Antibody Fv variants against RuvC

The target was the bacterial crossover junction endodeoxyribonuclease RuvC: MRVIGIDPGTIVCGYGIVEKGPRNTLAHIHSGEIKLKQKSTLQDRLKAVYDSLGSTIEEYSPDHLCLEKIFYHKSIRAAMTLGSVRGIVLLLAAEHNLPLFEYNSTELKMALTGYGRAEKGQVQEMVKIVLNLKTSHPKMSLDCSDALALCICHLNSMNNRM

The starting Fv, numbered sequentially along each chain, was: VH: QVQLKQSGPGLVQPSQSLSITCTVSGFPLTSYSVHWVRQSPGKGLEWLGVIFYSGRTYYNTPFTSRLSINKDNSKSQVFFKMNSLQSNDTAIYYCARPGNRNGQYLGYWGQGTLVTVSA VL: DILLTQSPVILSVSPGERVSFSCRASQSVSSRLHWYQQRTNGSPRLLIKYASTLADGIPSRFSGSGSGTDFTLSINSVESEDIADYYCQQGYQMPFTFGAGTKLELK

The predicted pose of the binder on its target:
């Protein structure tokens, strides 16, 4: 089972791909960021997200797509921009026939650390441990680690019946 | 009925270019990628690259400087071009389609095109 | 690149016998390992996808098993039409790679 996790943001869109291997081991396949240039138009930023994630999906052929649930935003402008970026991800899921799954922040933190209120730094360290990334990705961004955490959370939730 | 039909066999002199047309039927090129694989006595089956349904390409590293794959969706044709052929490029060249849109296995194959590069 | 090692190079069997083909990957490919048959003068034909799923139109005498690095293709009762070369291919990461093949022949 190969899963793509996407952490959509107004400035950076993080993504990660994890494979569930033999003996239920999780392997990092790929991860990256799409930096949304602050001076570019919204339509150019949305096109960059669409093109970059589209090529990643084609190259790596994930089976499922995972997103973090949206709950609430105080800034209307940020919420509309995030909604637009998220809309591109939903379009890609539909175009590539990818089942879509959503997880909230508490689910992610519980799955990675056992504590629903863990700090983002604690989540990032657990991502590096679970995927054996400390030597190969020592300077992983929080956006990439959040995307990989979605993948781990999803793969663990599908496996929680043994 | 899914079919992939390739242009006929070719004799190519060293350092010349190879061109093969794969004409597909039973599916649109806007829905499926098309892969290229060759088979030679020295290296067996060797994956060369792909053109995705989006029109993006990915080439195997040894071929990136001399391989070009293009398509015409309206004509249902995929065009394979490889430059600077040498004798070790003598092989049967196949176009193939995955079993599904995002598959990494090749469910449908062309008949193959024998390409001989003279010594 | 992921190396696929197939063994043996040649299998000689009598009709009706059970036969097994081995494929070993140089690293884990999870379940993204596929099997092909190629008859003389024919194109490769997909037999098994994702290690164990029969492709459409393939007789039930064919089966596949394994995950990670060690994979097996089996024919539970060989028929004369099964005389061919058999290849494994990994779809775990690009570039995709093939094994060198195993030839099945009758005694």
């Amino acid at each position: 089972m190969r899963v793509i996790g996407i952490d959509p943001g107004t400035i950076v869109c993080g993504y990660g791909i994890v494979e569930k291997g033999p003996r239920n081991t999780l392997a990092h396949i790929h991860s990256g960021e799409i930096k949304l240039k602050q001076k570019s138009t919204l339509q150019d930023r949305l096109k960059a997200v669409y093109d970059s994630l589209g090529s990643t999906i084609e190259e790596y052929s994930p089976d499922h797509l995972c997103l973090e649930k949206i709950f609430y935003h105080k800034s209307i402008r940020a919420a509309m921009t995030l909604g637009s970026v998220r809309g591109i991800v939903l379009l890609l899921a539909a175009e590539h026939n990818l089942p879509l799954f959503e997880y909230n922040s508490t689910e992610l933190k519980m799955a990675l650390t056992g504590y629903g209120r863990a700090e983002k730094g604690q989540v990032q360290e657990m991502v590096k441990i679970v995927l054996n990334l400390k030597t190969s990705h020592p300077k992983m961004s929080l956006d990439c680690s959040d995307a990989l955490a979605l993948c781990i959370c999803h793969l663990n939730s599908m496996n929680n019946r043994m | 009925q899914v079919q992939l039909k390739q242009s006929g066999p070719g004799l190519v002199q060293p350092s010349q270019s190879l061109s093969i047309t794969c004409t597909v039927s039973g599916f649109p090129l806007t829905s499926y990628s098309v892969h290229w694989v060759r088979q030679s006595p020295g290296k067996g089956l060797e994956w060369l690259g792909v053109i995705f349904y989006s029109g993006r390409t990915y080439y195997n590293t040894p071929f990136t400087s001399r391989l070009s794959i293009n398509k015409d969706n309206s004509k249902s044709q995929v065009f394979f071009k490889m430059n600077s052929l040498q004798s070790n490029d003598t092989a049967i060249y196949y176009c193939a389609r995955p079993g599904n849109r995002n598959g990494q296995y090749l469910g449908y194959w062309g008949q193959g095109t024998l390409v001989t590069v003279s010594a | 690149d992921i190396l696929l090692t197939q063994s043996p190079v040649i299998l000689s069997v009598s009709p009706g016998e059970r036969v097994s083909f081995s494929c070993r990957a140089s690293q884990s490919v999870s379940s993204r390992l596929h099997w092909y048959q190629q008859r003389t003068n024919g194109s490769p034909r997909l037999l098994i996808k994702y290690a164990s799923t029969l492709a459409d139109g393939i007789p039930s005498r064919f089966s596949g098993s394994g995950s990670g690095t060690d994979f097996t293709l089996s024919i539970n009762s060989v028929e004369s039409e099964d005389i061919a070369d058999y290849y494994c291919q990994q779809g775990y990461q690009m570039p995709f790679t093939f094994g060198a093949g195993t030839k099945l022949e009758l005694k």

All structures and effects here were computed, and none was confirmed by experiment.

Round 1. Modeling suggested that the binder gained affinity with heavy-chain methionine in place of Arg101, serine in place of Gly103 and alanine in place of Gly107, all in CDR-H3. Arg101 had hydrogen-bonded to the backbone of target Glu95, whereas methionine lay against target His96. The other two made no lasting contact, though replacing glycines may have stiffened the loop. All three were kept, their separate contributions unknown.

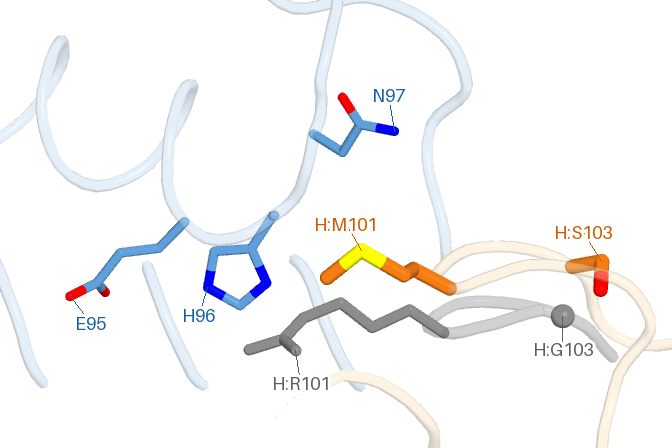
Heavy-chain Met101 and Ser103 near target Glu95, His96 and Asn97, with old side chains gray, new ones orange and target residues blue. The close-ups each come from a single predicted structure, whose polar contacts are dashed; a bond that most other predictions lack is treated as absent in the text.

Round 2. The modeled complex suggested that heavy-chain asparagine in place of Phe52 (CDR-H2) and serine in place of Asn102 greatly loosened binding. No reliable pose emerged. Phe52 had packed against target Glu58 and Asn102 had bonded to the target His96 backbone, and either smaller replacement may have fallen short.

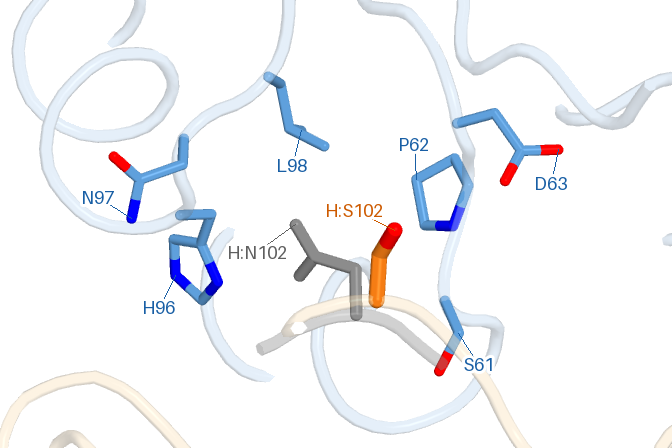
Heavy-chain serine in place of Asn102, near target Ser61, His96 and Asn97.

Round 3. Heavy-chain histidine in place of Gln104 was annotated as affinity-enhancing in the prediction. Glutamine had only grazed target Ser61. Histidine packed against it and bonded to the target Glu58 backbone, suggesting that a rigid, polar ring suited this helix end. Heavy-chain Arg56 gained a salt bridge to target Glu59, and heavy-chain Asn102 traded its His96 bond for packing on target Ile57. This became the running best.

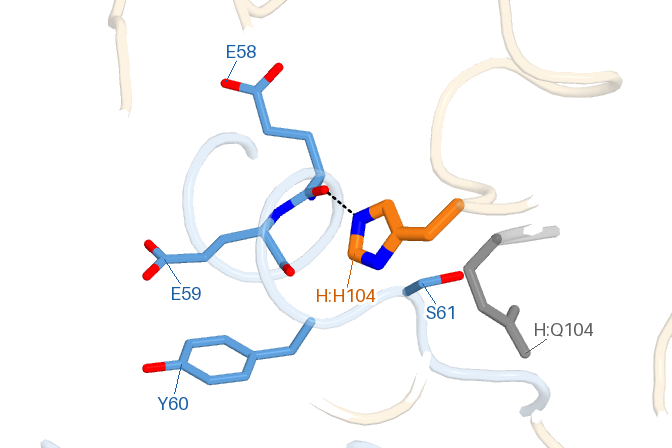
Heavy-chain histidine in place of Gln104, beside target Glu58 to Ser61.

Round 4. Light-chain lysine in place of Met94 (CDR-L3) was predicted to be neutral for binding. Lysine packed on target Glu59 as methionine had and added a salt bridge, but heavy-chain Ser54 lost its hydrogen bond to target Glu58. The new charge pair may barely have repaid the cost of shedding water. Methionine stayed.

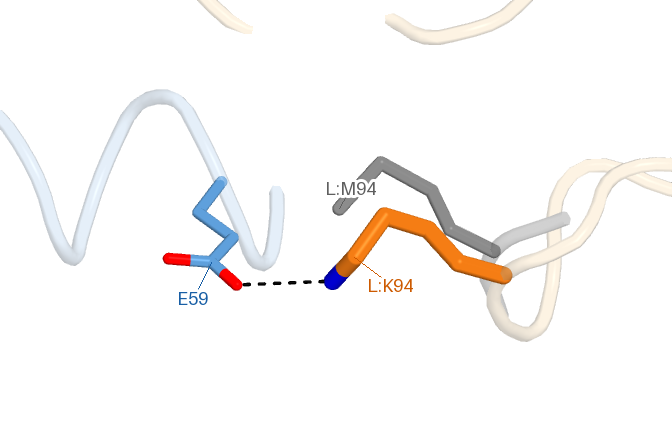
Light-chain lysine in place of Met94, beside target Glu59.

Round 5. Heavy-chain arginine in place of Phe52 and glutamine in place of Tyr53 were predicted to reduce affinity sharply against the running best. The complex could not be modeled with confidence. The two rings had covered target Glu58, Glu59 and His96, and flexible polar side chains probably could not replace that packing, even with a complementary charge.

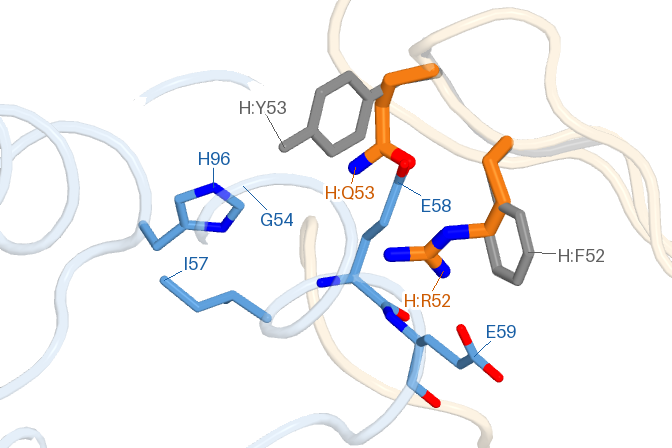
Heavy-chain Arg52 and Gln53 laid onto the earlier pose, near target Glu58, Glu59 and His96.

Round 6. With heavy-chain tryptophan in place of Tyr53, heavy-chain glycine in place of Ser103 and light-chain lysine in place of Met94, the binder was expected to bind much less tightly. Tryptophan lay against target Glu95 and His96 but lost tyrosine's hydrogen bonds to Glu58 and His96. Glycine, like serine, only brushed target Ser61, and lysine bonded to the target Glu59 backbone. Heavy-chain Asn102 and His104 each lost a contact, suggesting a disturbed CDR-H3.

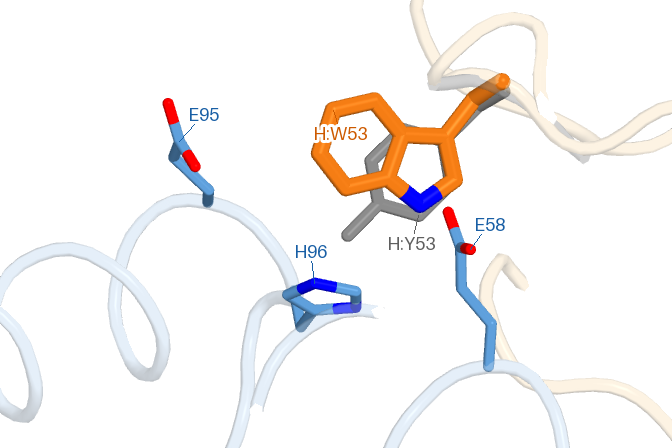
Heavy-chain tryptophan in place of Tyr53, with the old binder laid onto the new pose, near target Glu58, Glu95 and His96.

Round 7. Modeling suggested a large loss of affinity with heavy-chain asparagine in place of Ser54, aspartate in place of Met101 and tryptophan in place of Asn102. No dependable pose was found. Aspartate may have been repelled by target Glu95, or tryptophan may have been too bulky where Asn102 had met target Ile57 and Ser61. Ser54's bond to target Glu58 was also at stake.

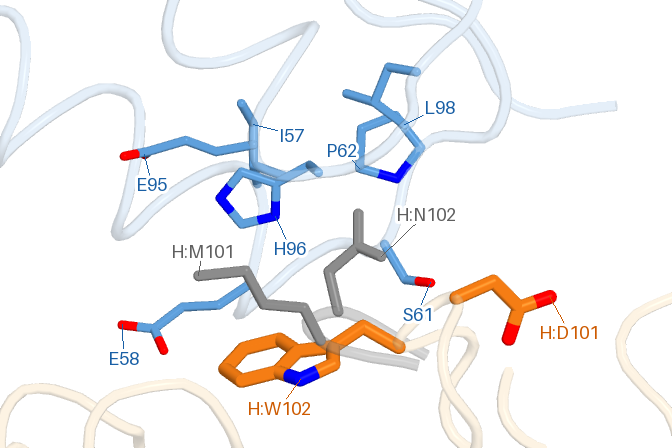
Heavy-chain Asp101 and Trp102 laid onto the earlier pose, near target Ile57, Ser61, Glu95 and His96.

Round 8. The modeling suggested that heavy-chain methionine in place of Arg56, in CDR-H2, loosened binding drastically. Arginine had packed on target Ser55 and formed salt bridges with Glu58 and Glu59. Methionine offered length without charge and left no trustworthy pose, implying that those salt bridges anchored the binder.

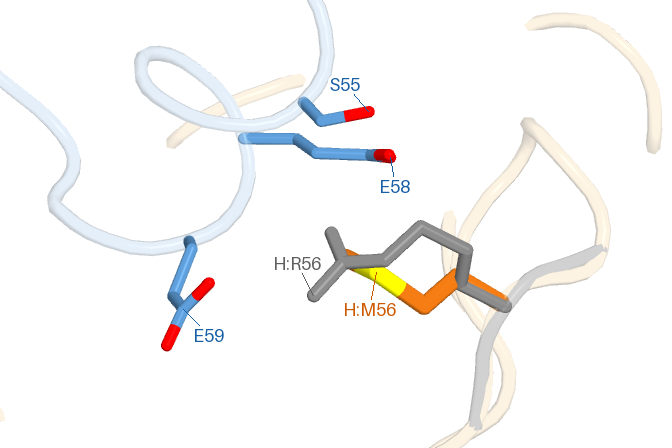
Heavy-chain methionine in place of Arg56, laid onto the earlier pose, near target Ser55, Glu58 and Glu59.

Round 9. Heavy-chain phenylalanines in place of Asn102 and Ser103, with light-chain leucine in place of Tyr92, were predicted to be strongly affinity-reducing. The binder's placement became uncertain. Two new rings may have crowded the area around target Ser61, while leucine removed a ring that had rested on target Glu19 and Ile29.

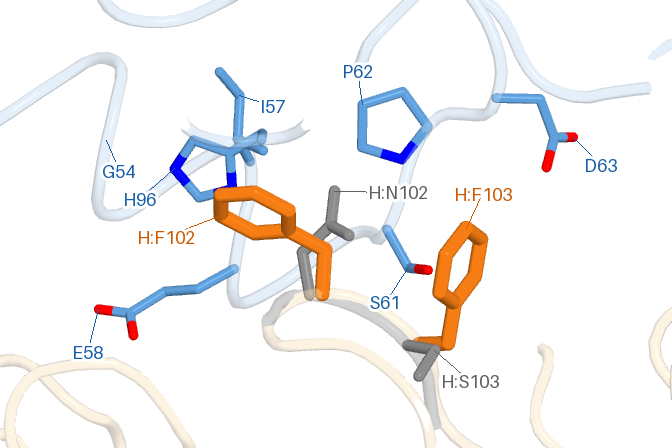
Heavy-chain Phe102 and Phe103 laid onto the earlier pose, near target Ile57, Ser61 and His96.

Round 10. Applied together, heavy-chain tryptophan in place of Tyr53, heavy-chain glycine in place of Ser103 and light-chain leucine in place of Met94 were predicted to be detrimental to binding. Tryptophan bonded to target Glu58 and packed on His96 without bonding to it. Glycine still skimmed target Ser61, and leucine scarcely reached Glu59. Heavy-chain Tyr58 gained packing on target Glu59, but heavy-chain Arg56 lost its salt bridge there.

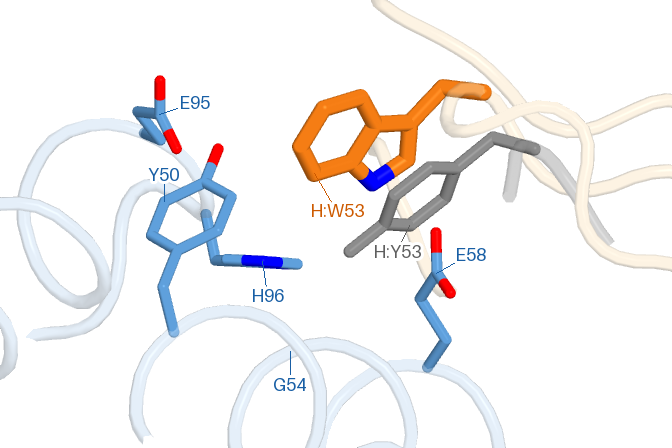
Heavy-chain tryptophan in place of Tyr53, near target Tyr50, Glu58 and His96.

Round 11. Heavy-chain alanine in place of Ser54 and light-chain glutamate in place of Ser31 (CDR-L1) were predicted to enhance affinity over the running best. Alanine gave up serine's hydrogen bond to target Glu58, and light-chain position 31 had no stable contact before or after. The contacts did not explain the gain. Both swaps were carried forward.

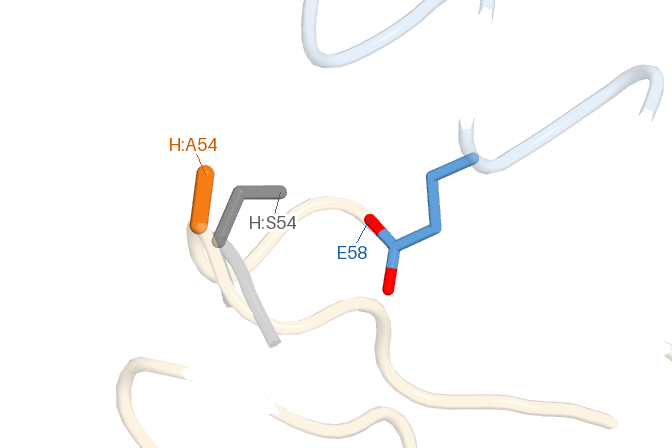
Heavy-chain alanine in place of Ser54, beside target Glu58.

Round 12. With heavy-chain tryptophan in place of Tyr53 as the only swap, the binder was expected to bind far less tightly. Tryptophan still touched target His96 and bonded to Glu58, but lacked tyrosine's His96 hydrogen bond and Glu58 packing. Heavy-chain Phe52, Asn102 and His104 lost packing on target Glu59, Ile57 and Tyr60, respectively. The larger ring, lacking a hydroxyl, apparently fitted less well.

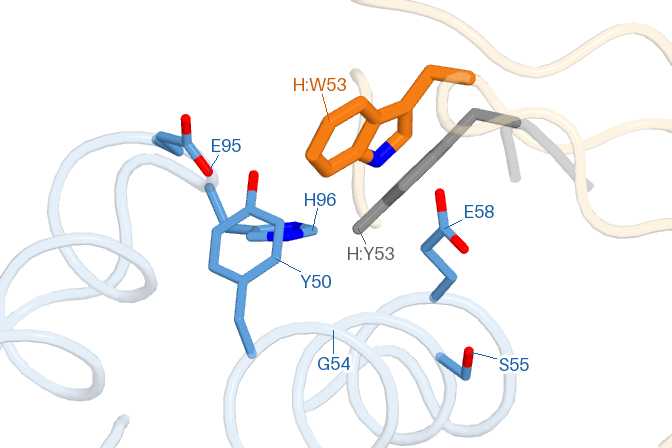
Heavy-chain tryptophan in place of Tyr53, near target Ser55, Glu58 and His96.

Round 13. Modeling suggested that the binder lost much affinity with heavy-chain tryptophan in place of Met101. Both residues packed on target His96, so the contacts gave no explanation. The rigid ring may have been harder to accommodate than flexible methionine.

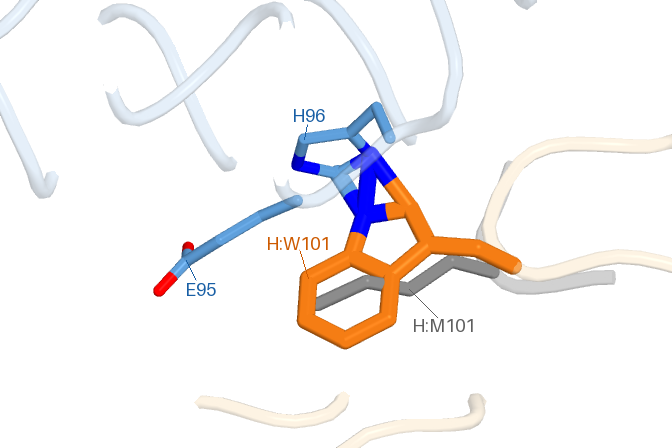
Heavy-chain tryptophan in place of Met101, beside target Glu95 and His96.

Round 14. The modeled complex suggested that heavy-chain tryptophan in place of Tyr53 and arginine in place of Met101 loosened binding greatly. Tryptophan packed on target Glu58 and His96 but again made no hydrogen bond to His96. Arginine engaged target Glu95 instead of His96, and heavy-chain Asn102 came off target Ile57. Tryptophan alone could have accounted for the loss.

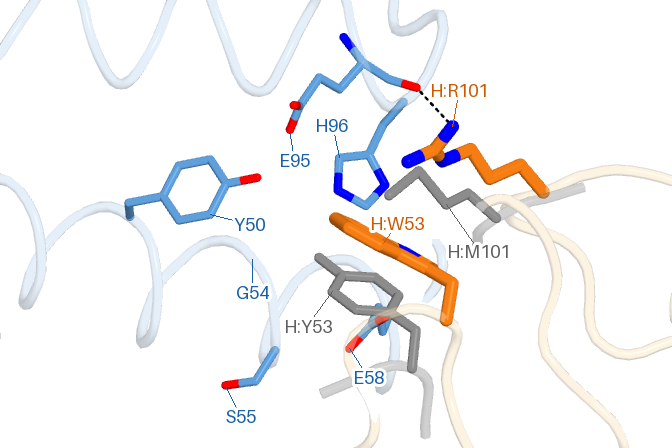
Heavy-chain Trp53 and Arg101, near target Glu58, Glu95 and His96.

Round 15. Heavy-chain tryptophan in place of Tyr53 and arginine in place of Met101, plus light-chain leucine in place of Met94, were predicted to be affinity-reducing. Tryptophan reached target Tyr50 and arginine formed a salt bridge with target Glu95, yet the His96 hydrogen bond remained absent. Leucine hardly met target Glu59 but softened the loss relative to round 14, perhaps by letting heavy-chain Tyr58 pack there.

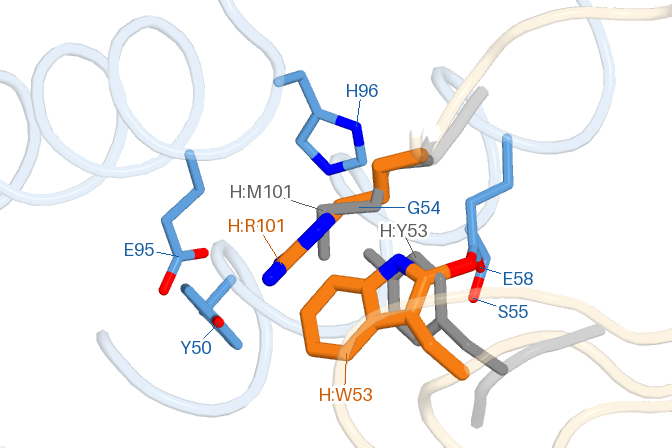
Heavy-chain Trp53 and Arg101, near target Tyr50, Glu58, Glu95 and His96.

The overall best came from round 11 and was predicted to bind far better than the start. It carried heavy-chain Ala54, Met101, Ser103, His104 and Ala107, and light-chain Glu31: VH: QVQLKQSGPGLVQPSQSLSITCTVSGFPLTSYSVHWVRQSPGKGLEWLGVIFYAGRTYYNTPFTSRLSINKDNSKSQVFFKMNSLQSNDTAIYYCARPGNMNSHYLAYWGQGTLVTVSA VL: DILLTQSPVILSVSPGERVSFSCRASQSVSERLHWYQQRTNGSPRLLIKYASTLADGIPSRFSGSGSGTDFTLSINSVESEDIADYYCQQGYQMPFTFGAGTKLELK

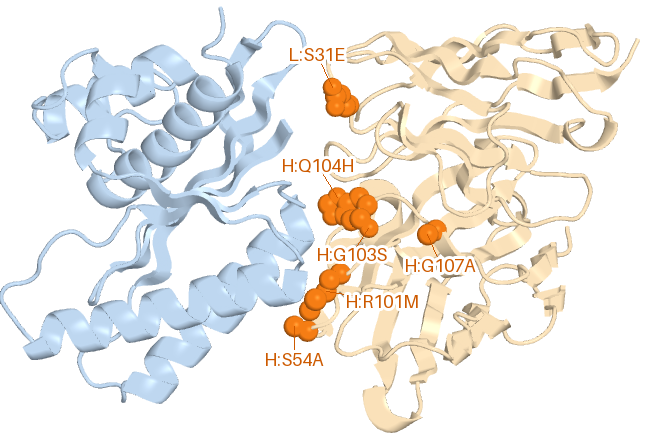
The final complex, with the target pale blue, the binder pale orange and side chains differing from the start as orange spheres.

The predictions favored a binder gripping target Glu58, Glu59, Ser61 and His96. On the heavy chain, that meant an aromatic ring at 52, tyrosine at 53 to pack and hydrogen-bond, and positively charged arginine at 56. Methionine at 101, compact asparagine at 102 and histidine at 104 completed the grip. On the light chain, Arg32 paired with target Glu19 and Asp63, and Tyr92 covered target Glu19 and Ile29, though neither was tested alone. The predictions disfavored tryptophan at heavy-chain 53 or 101, removing the charge at 56, and combinations that put bulky rings at 102. New salt bridges from light-chain 94 or heavy-chain 101 came with no predicted gain.